# Reading a Nanobody Interface on Acetolactate Synthase

The target, acetolactate synthase from Xanthocytophaga (possibly a single domain): METQHTFSLIYARKPGILIRVALVLERRGYTIESMNTSPYDSNPDFWEMMLTTEGDPAKLEQVTRQLAKLIDVFAVQVLREVYC

The starting nanobody: QVQLVESGGGLVQAGGSLRLSCAASGRTFSILLMGWFRQAPGKEREIVGAIDSLDGDTYYADSVRGRVTISRDYAQNTVYLQMNSLKPEDTAVYYCAASPYLMKHLPYIHNFIDYWGQGTQVTVSS

The predicted pose of the binder on its target:
């Protein structure tokens, strides 16, 4: 059963980061429903990517772990899940 | 609203060992990283080390590498800091810290700590 998962990633704007994030998600069967990026207020050199996705909750830990391992990603938070 | 309570501090002789504990309570389900910081008098608070909740990966500052071990009891929401071969320069207030962020890159951990304990004093005498 797939459910909605929202991630907040704090990252450096380097070439290819969007593609690398998408690959982590797609390899685990996660579909990106929306992606928004903006400066992270407490440090203007940091950027925030808000990802709303749909995927198998059994893989949530693996997806979170792999996002956090990306070289240009500094921090990953999973925001509250919503079941539909 | 996570509360962190440290225990296990005290006086120990140089070369000795001490184990600190940090019990987490409240809305702990969102916490992805816990760790330890310390602050000696007149110095800035510095990271000692951290453990994430997903892989159990541990991270240690160079100043304590090889002398400390962080472990976690998931059933009790408790994190431990085992300190060995203690030196007088390890004297500090030790703080438990928790974050809703998973971080795999040590230099930025301090930027994303949301919750702090009250601290427990560790004093290492010669």

The site spans a helical face of the target (E61, T64, R65, A68, K69), strand residues (S8, I10, F74 to Q77) and loop residues (Y40, F46, L70, V73). The nanobody reaches it with CDR2 and CDR3. Residues are numbered sequentially along each chain, without an antibody numbering scheme.

All structures and verdicts on binding here come from computation, not experiment. Each trial edits the incumbent, the best design so far, and is judged against it.

## Trial 1

How does the nanobody fare with L102Y and M103S in CDR3?

It scores below the incumbent, so the starting design stays. Binder L102 lies against target T64, R65 and A68, whereas tyrosine keeps only A68 and the backbone hydrogen bond to V76. Binder S103 still touches target A75 and adds a hydrogen bond to the F74 backbone. Elsewhere, binder Y101 gains a hydrogen bond to target S8, while binder H105 loses one to target L70. Poorer packing against the helix may outweigh the gains, though neither edit is isolated.

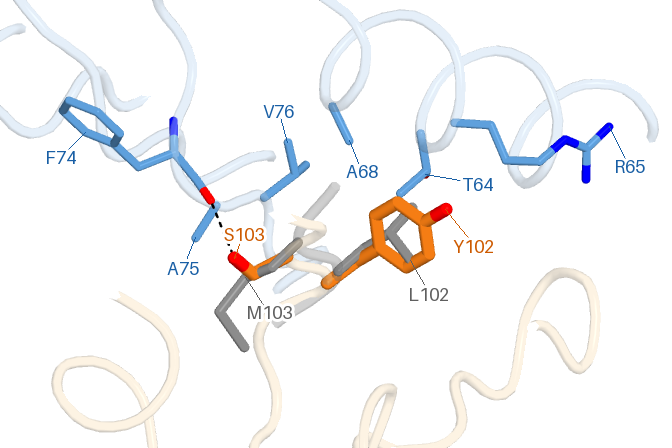
L102Y and M103S near target T64, R65, A68 and F74 to V76, with old side chains gray, new ones orange and target residues blue. Dashes in these pictures mark polar contacts in a single prediction; the text counts only contacts that most of the models share.

## Trial 2

What happens when CDR3 takes M103Y and F112G?

The design scores far below the incumbent, and no reliable complex is predicted. Binder M103 had touched target A75, and binder F112 had nestled among target I10, Y40, F46 and A75. Glycine has no side chain to fill that hydrophobic patch, and tyrosine may be too bulky at 103. Either could be responsible.

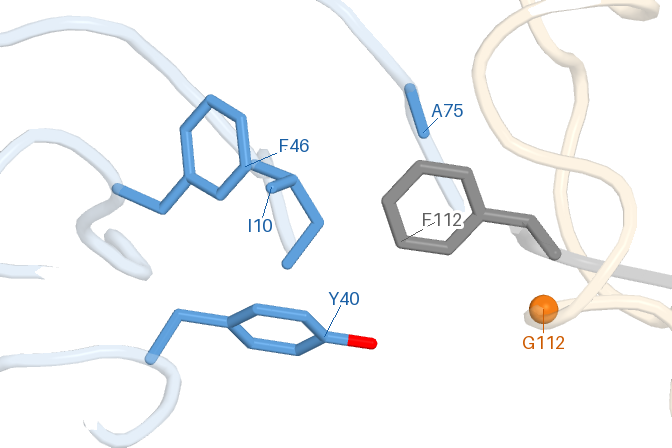
F112G beside target I10, Y40, F46 and A75.

## Trial 3

What does M103V do on its own?

It scores above the incumbent and is carried forward. Valine keeps methionine's contact with target A75, and binder F112 now also reaches target F74. A compact, branched side chain may suit this strand surface better than a long, flexible one, letting the loop settle.

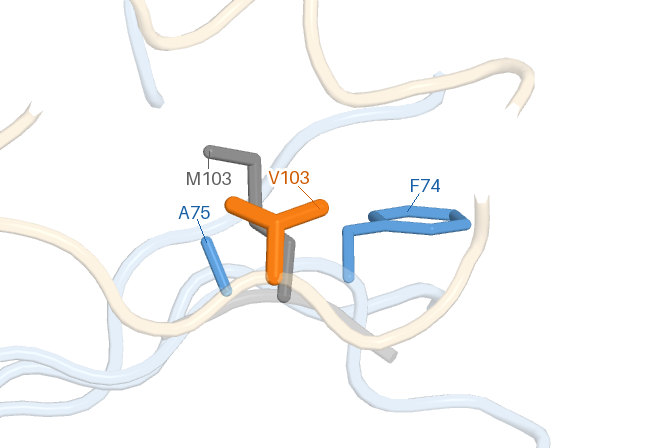
M103V next to target F74 and A75.

## Trial 4

How does L102H combined with F112G compare?

This pair lands far below the incumbent, with no dependable binding mode predicted. A polar ring replaces the leucine that met target T64, R65 and A68, and the phenyl ring disappears from the patch around target I10 and F46. Both edits give up hydrophobic surface, and their effects cannot be separated.

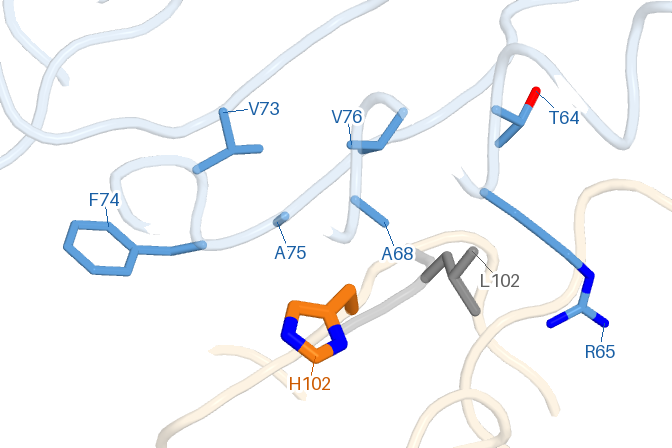
L102H with target T64, R65, A68 and V73 to V76.

## Trial 5

What follows from R27I in CDR1 together with V103F in CDR3?

The result scores far below the incumbent, and the nanobody cannot be placed with confidence. Binder R27 had no stable target contact, while V103 sat against target A75. Crowding by the larger ring at 103 is the more direct explanation, although an effect of R27I on CDR1 remains possible.

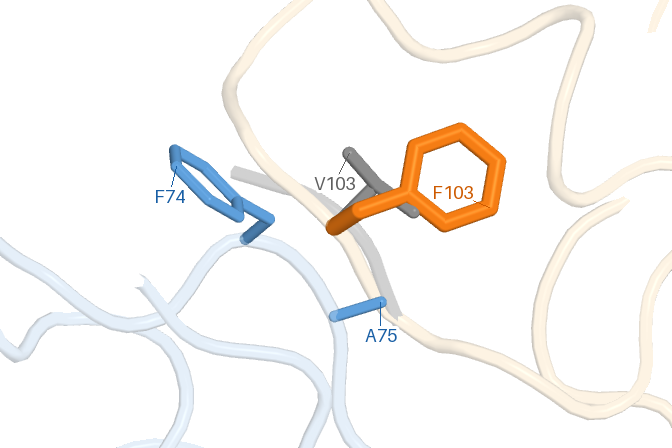
V103F beside target F74 and A75.

## Trial 6

Do D57E in CDR2 and P100N in CDR3 shift the standing?

The design scores about level with the incumbent, which stays. Neither acidic residue at binder position 57 makes lasting contact with the target, and asparagine at 100 touches target Q77 just as proline does. The contacts are preserved, which fits the outcome.

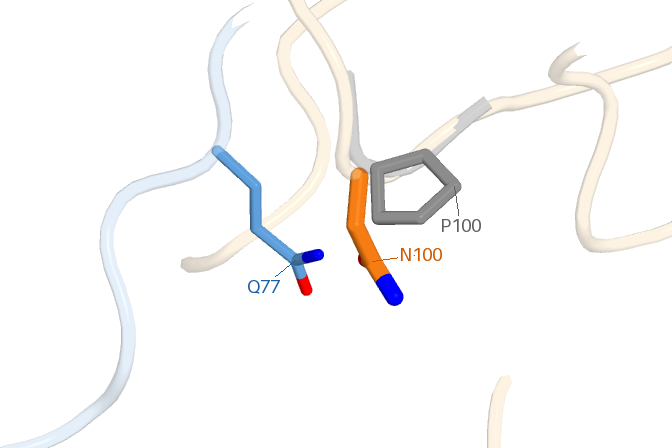
P100N next to target Q77.

## Trial 7

How does the single edit V103K fare?

It falls far below the incumbent, leaving no trustworthy model of the complex. A small hydrophobic residue against target A75 becomes a long, charged one. Lysine is costly to bury and may also be repelled by target R65 and K69. With no accompanying edit, this trial shows that position 103 itself is sensitive.

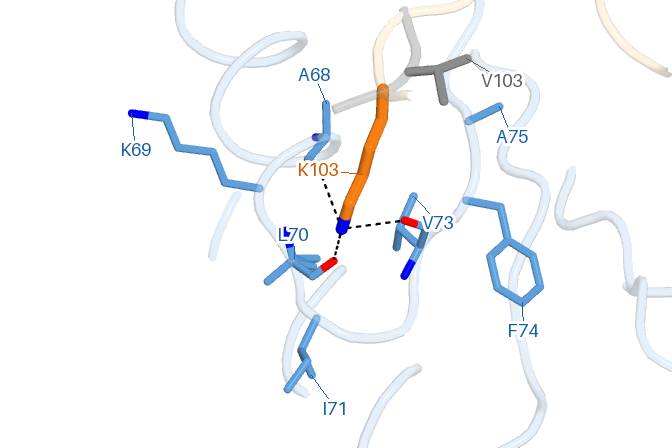
V103K amid target A68 to I71 and V73 to A75.

## Trial 8

What is the effect of D55Y in CDR2 with L102R in CDR3?

Together they score far below the incumbent. Binder R102 retains the backbone hydrogen bond to target V76, but loses T64 and A68 and brings a positive charge close to R65. Binder Y55 touches target E61 as well as R65, and binder D57 forms a salt bridge with R65, yet binder L54 loses both E61 and R65. Charge repulsion and disturbed packing plausibly contribute, with neither edit isolated.

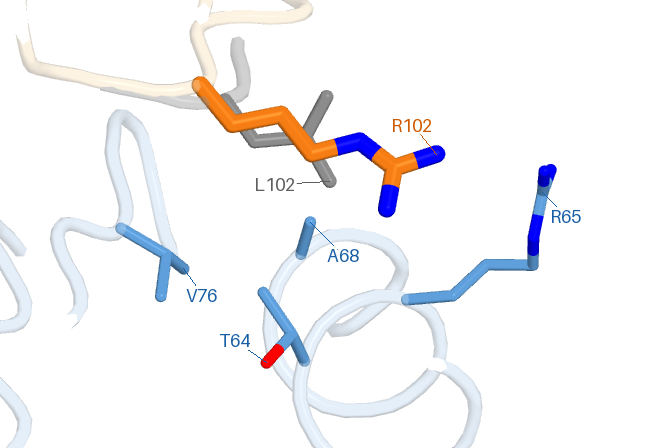
L102R among target T64, R65, A68 and V76.

## Trial 9

Where do Y101F and P107E, both in CDR3, leave the design?

It scores above the incumbent, and both edits are carried forward. Binder F101 keeps the tyrosine's contacts with target I10, A75, V76 and Q77, giving up only a hydrogen bond to Q77. Binder position 107 has no stable contact as either proline or glutamate. The design evidently can spare that hydrogen bond, but the contacts do not explain the gain or show which edit supplies it.

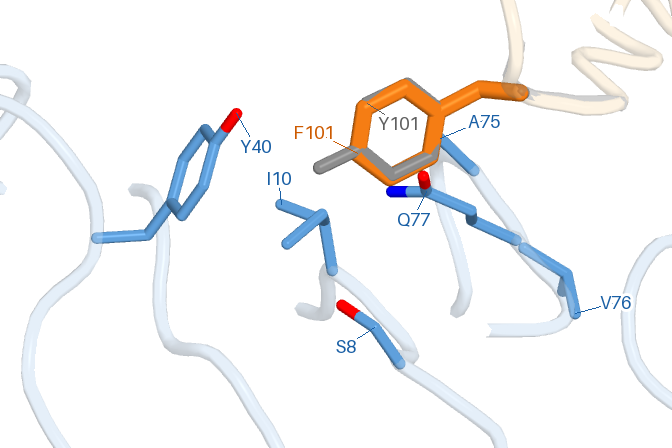
Y101F with target S8, I10, Y40 and A75 to Q77.

## Trial 10

What comes of F112M alone?

The edit scores far below the incumbent. Methionine still reaches target I10, Y40, F46 and A75 but misses F74, and binder V103 loses target A75. Binder R27 also comes near the like charge of target R80. Hydrophobicity alone seems insufficient at 112, where a flat, rigid phenyl ring probably fits the target's aromatic residues better.

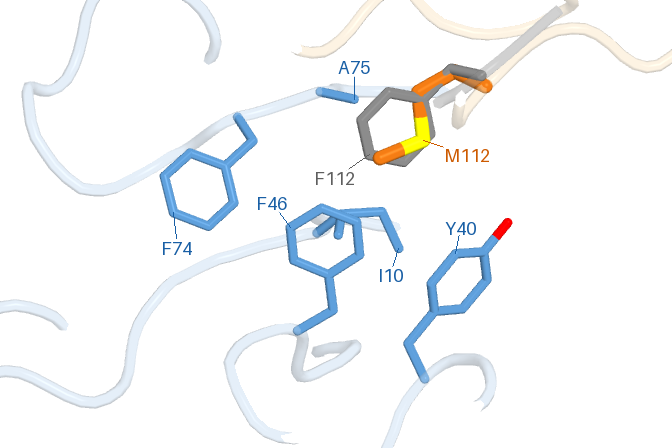
F112M among target I10, Y40, F46, F74 and A75.

## Trial 11

How do two CDR3 histidines, K104H and N111H, compare?

They score below the incumbent and are dropped. Binder H104 keeps lysine's contact with target A68 and adds K69, while binder H111 touches target F46 as asparagine does. These contacts offer no clear reason for the decline, and they show that touching more residues need not improve a design.

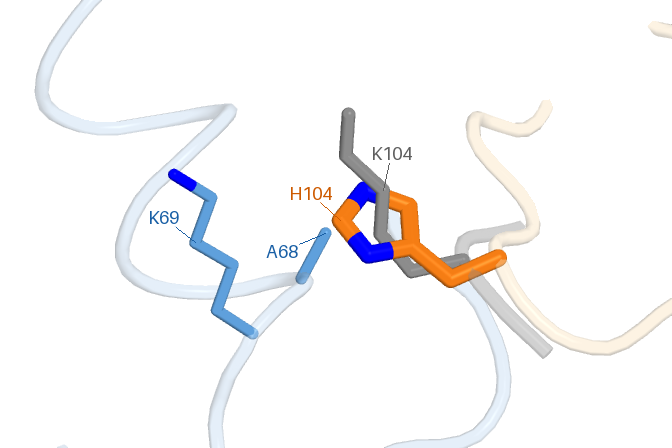
K104H beside target A68 and K69.

## Trial 12

What do D52S and S53L in CDR2 change?

The design scores roughly even with the incumbent, which is retained. Neither binder position holds a contact with the target before or after. Removing a charge and adding a hydrophobic group probably matters little here because neither side chain engages the site.

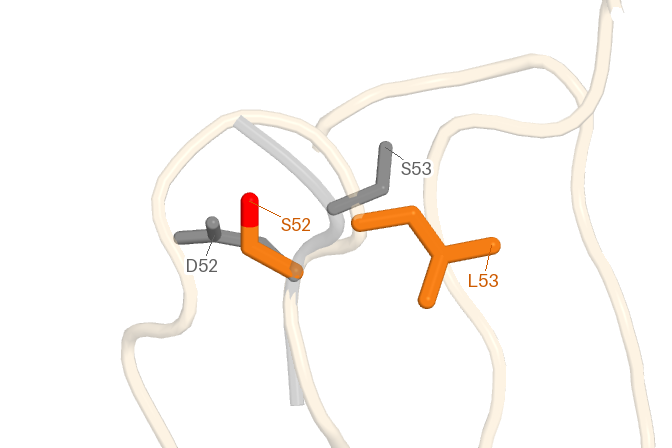
D52S and S53L, with no target residue close enough to be drawn.

## Trial 13

How does CDR3 respond to L102F with F112W?

The design drops far below the incumbent, and its docking becomes uncertain. Binder L102 had met target T64, R65 and A68, and F112 had covered target I10, Y40, F46, F74 and A75. Both replacements are larger and may overfill their spaces, but the pairing hides how much each costs.

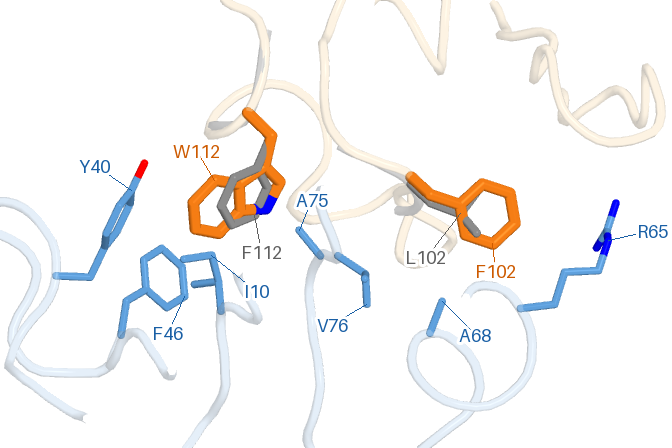
F112W and L102F with target I10, Y40, F46, R65, A68, A75 and V76.

## Trial 14

What happens when P100N is paired with N111H?

The score is essentially unchanged, and the incumbent stays. Binder N100 only grazes target V76 and Q77, where proline rests against Q77, and binder H111 maintains the contact with target F46. Both positions appear tolerant. That points to K104H as the likelier cause of the decline in trial 11, though it is not tested alone.

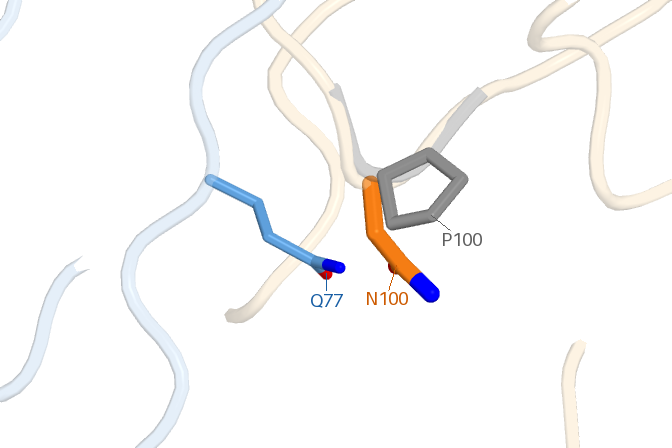
P100N near target Q77.

## Trial 15

How does F101L measure up?

It scores far below the incumbent. Leucine holds on to target A75 and Q77 but loses I10 and V76, and neighboring binder P100 loses target Q77. Tyrosine and phenylalanine can both span this strand surface, so the breadth of an aromatic ring seems to be what position 101 needs.

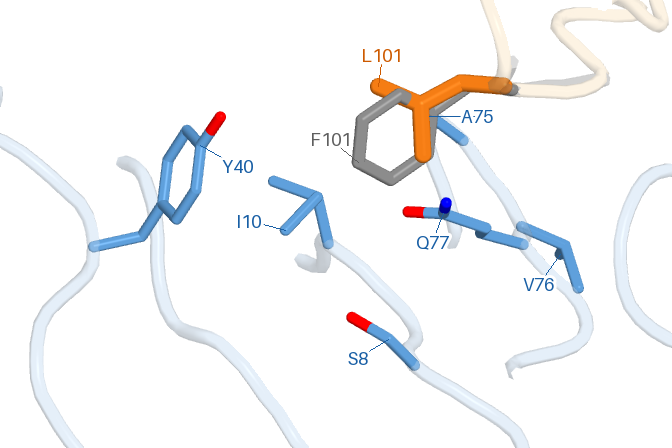
F101L with target S8, I10, Y40 and A75 to Q77.

## Trial 16

What does D55P in CDR2 do?

This edit scores above the incumbent and is carried forward. Proline touches target R65, as aspartate does. The starting design has a salt bridge between binder D55 and target R65, but the incumbent already lacks it, so there is none to lose. Proline may stiffen CDR2 in a useful shape, although the unchanged contacts do not establish a cause.

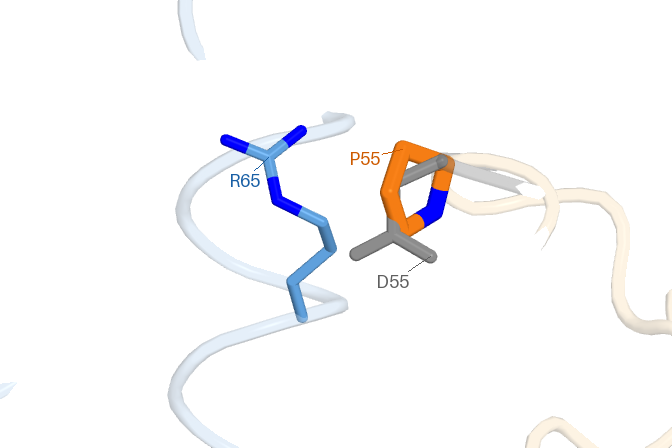
D55P beside target R65.

## Trial 17

How does L102F fare by itself?

It scores far below the incumbent and is not kept. The backbone hydrogen bond to target V76 and the contact with A68 survive, but the ring trades target T64 for R65, and binder L54 loses target E61. Leucine's shape apparently fits between helix and strand better than a ring does, consistent with the tyrosine and histidine variants.

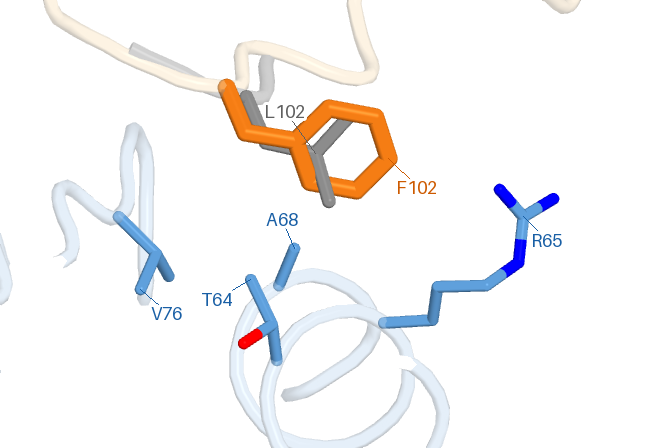
L102F among target T64, R65, A68 and V76.

## The resulting design

The best design overall comes from trial 16 and carries D55P, Y101F, M103V and P107E. It scores far above the start, and its interface is predicted with confidence.

Its sequence: QVQLVESGGGLVQAGGSLRLSCAASGRTFSILLMGWFRQAPGKEREIVGAIDSLPGDTYYADSVRGRVTISRDYAQNTVYLQMNSLKPEDTAVYYCAASPFLVKHLEYIHNFIDYWGQGTQVTVSS

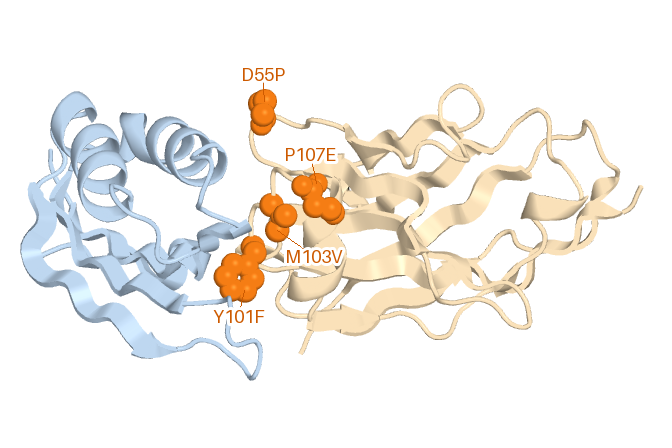
The whole final complex, with the target pale blue, the binder pale orange and side chains that differ from the start as orange spheres.

## What this target wants

The predictions favor a closely fitted, hydrophobic CDR3, with binder positions 101, 102, 103 and 112 carrying the interface. Position 101 suits an aromatic ring across target I10 and A75 to Q77. Position 102 suits leucine against target T64 and A68, with its backbone hydrogen-bonded to V76. Position 103 does best with compact valine on target A75, and 112 with phenylalanine among target I10, Y40, F46, F74 and A75.

Around this core, the favored design places binder L54 and P55 against the target helix, K104 against target A68, and Y108 and N111 against target F46. Binder positions 52, 53, 57, 100 and 111 appear more forgiving, on the evidence of paired edits.

The predictions argue against rings or positive charge at 102, long charged side chains and probably bulky rings at 103, and aliphatic substitutes for the rings at 101 and 112. Extra contacts or hydrogen bonds do not reliably improve predicted binding when the fit of this core is disturbed.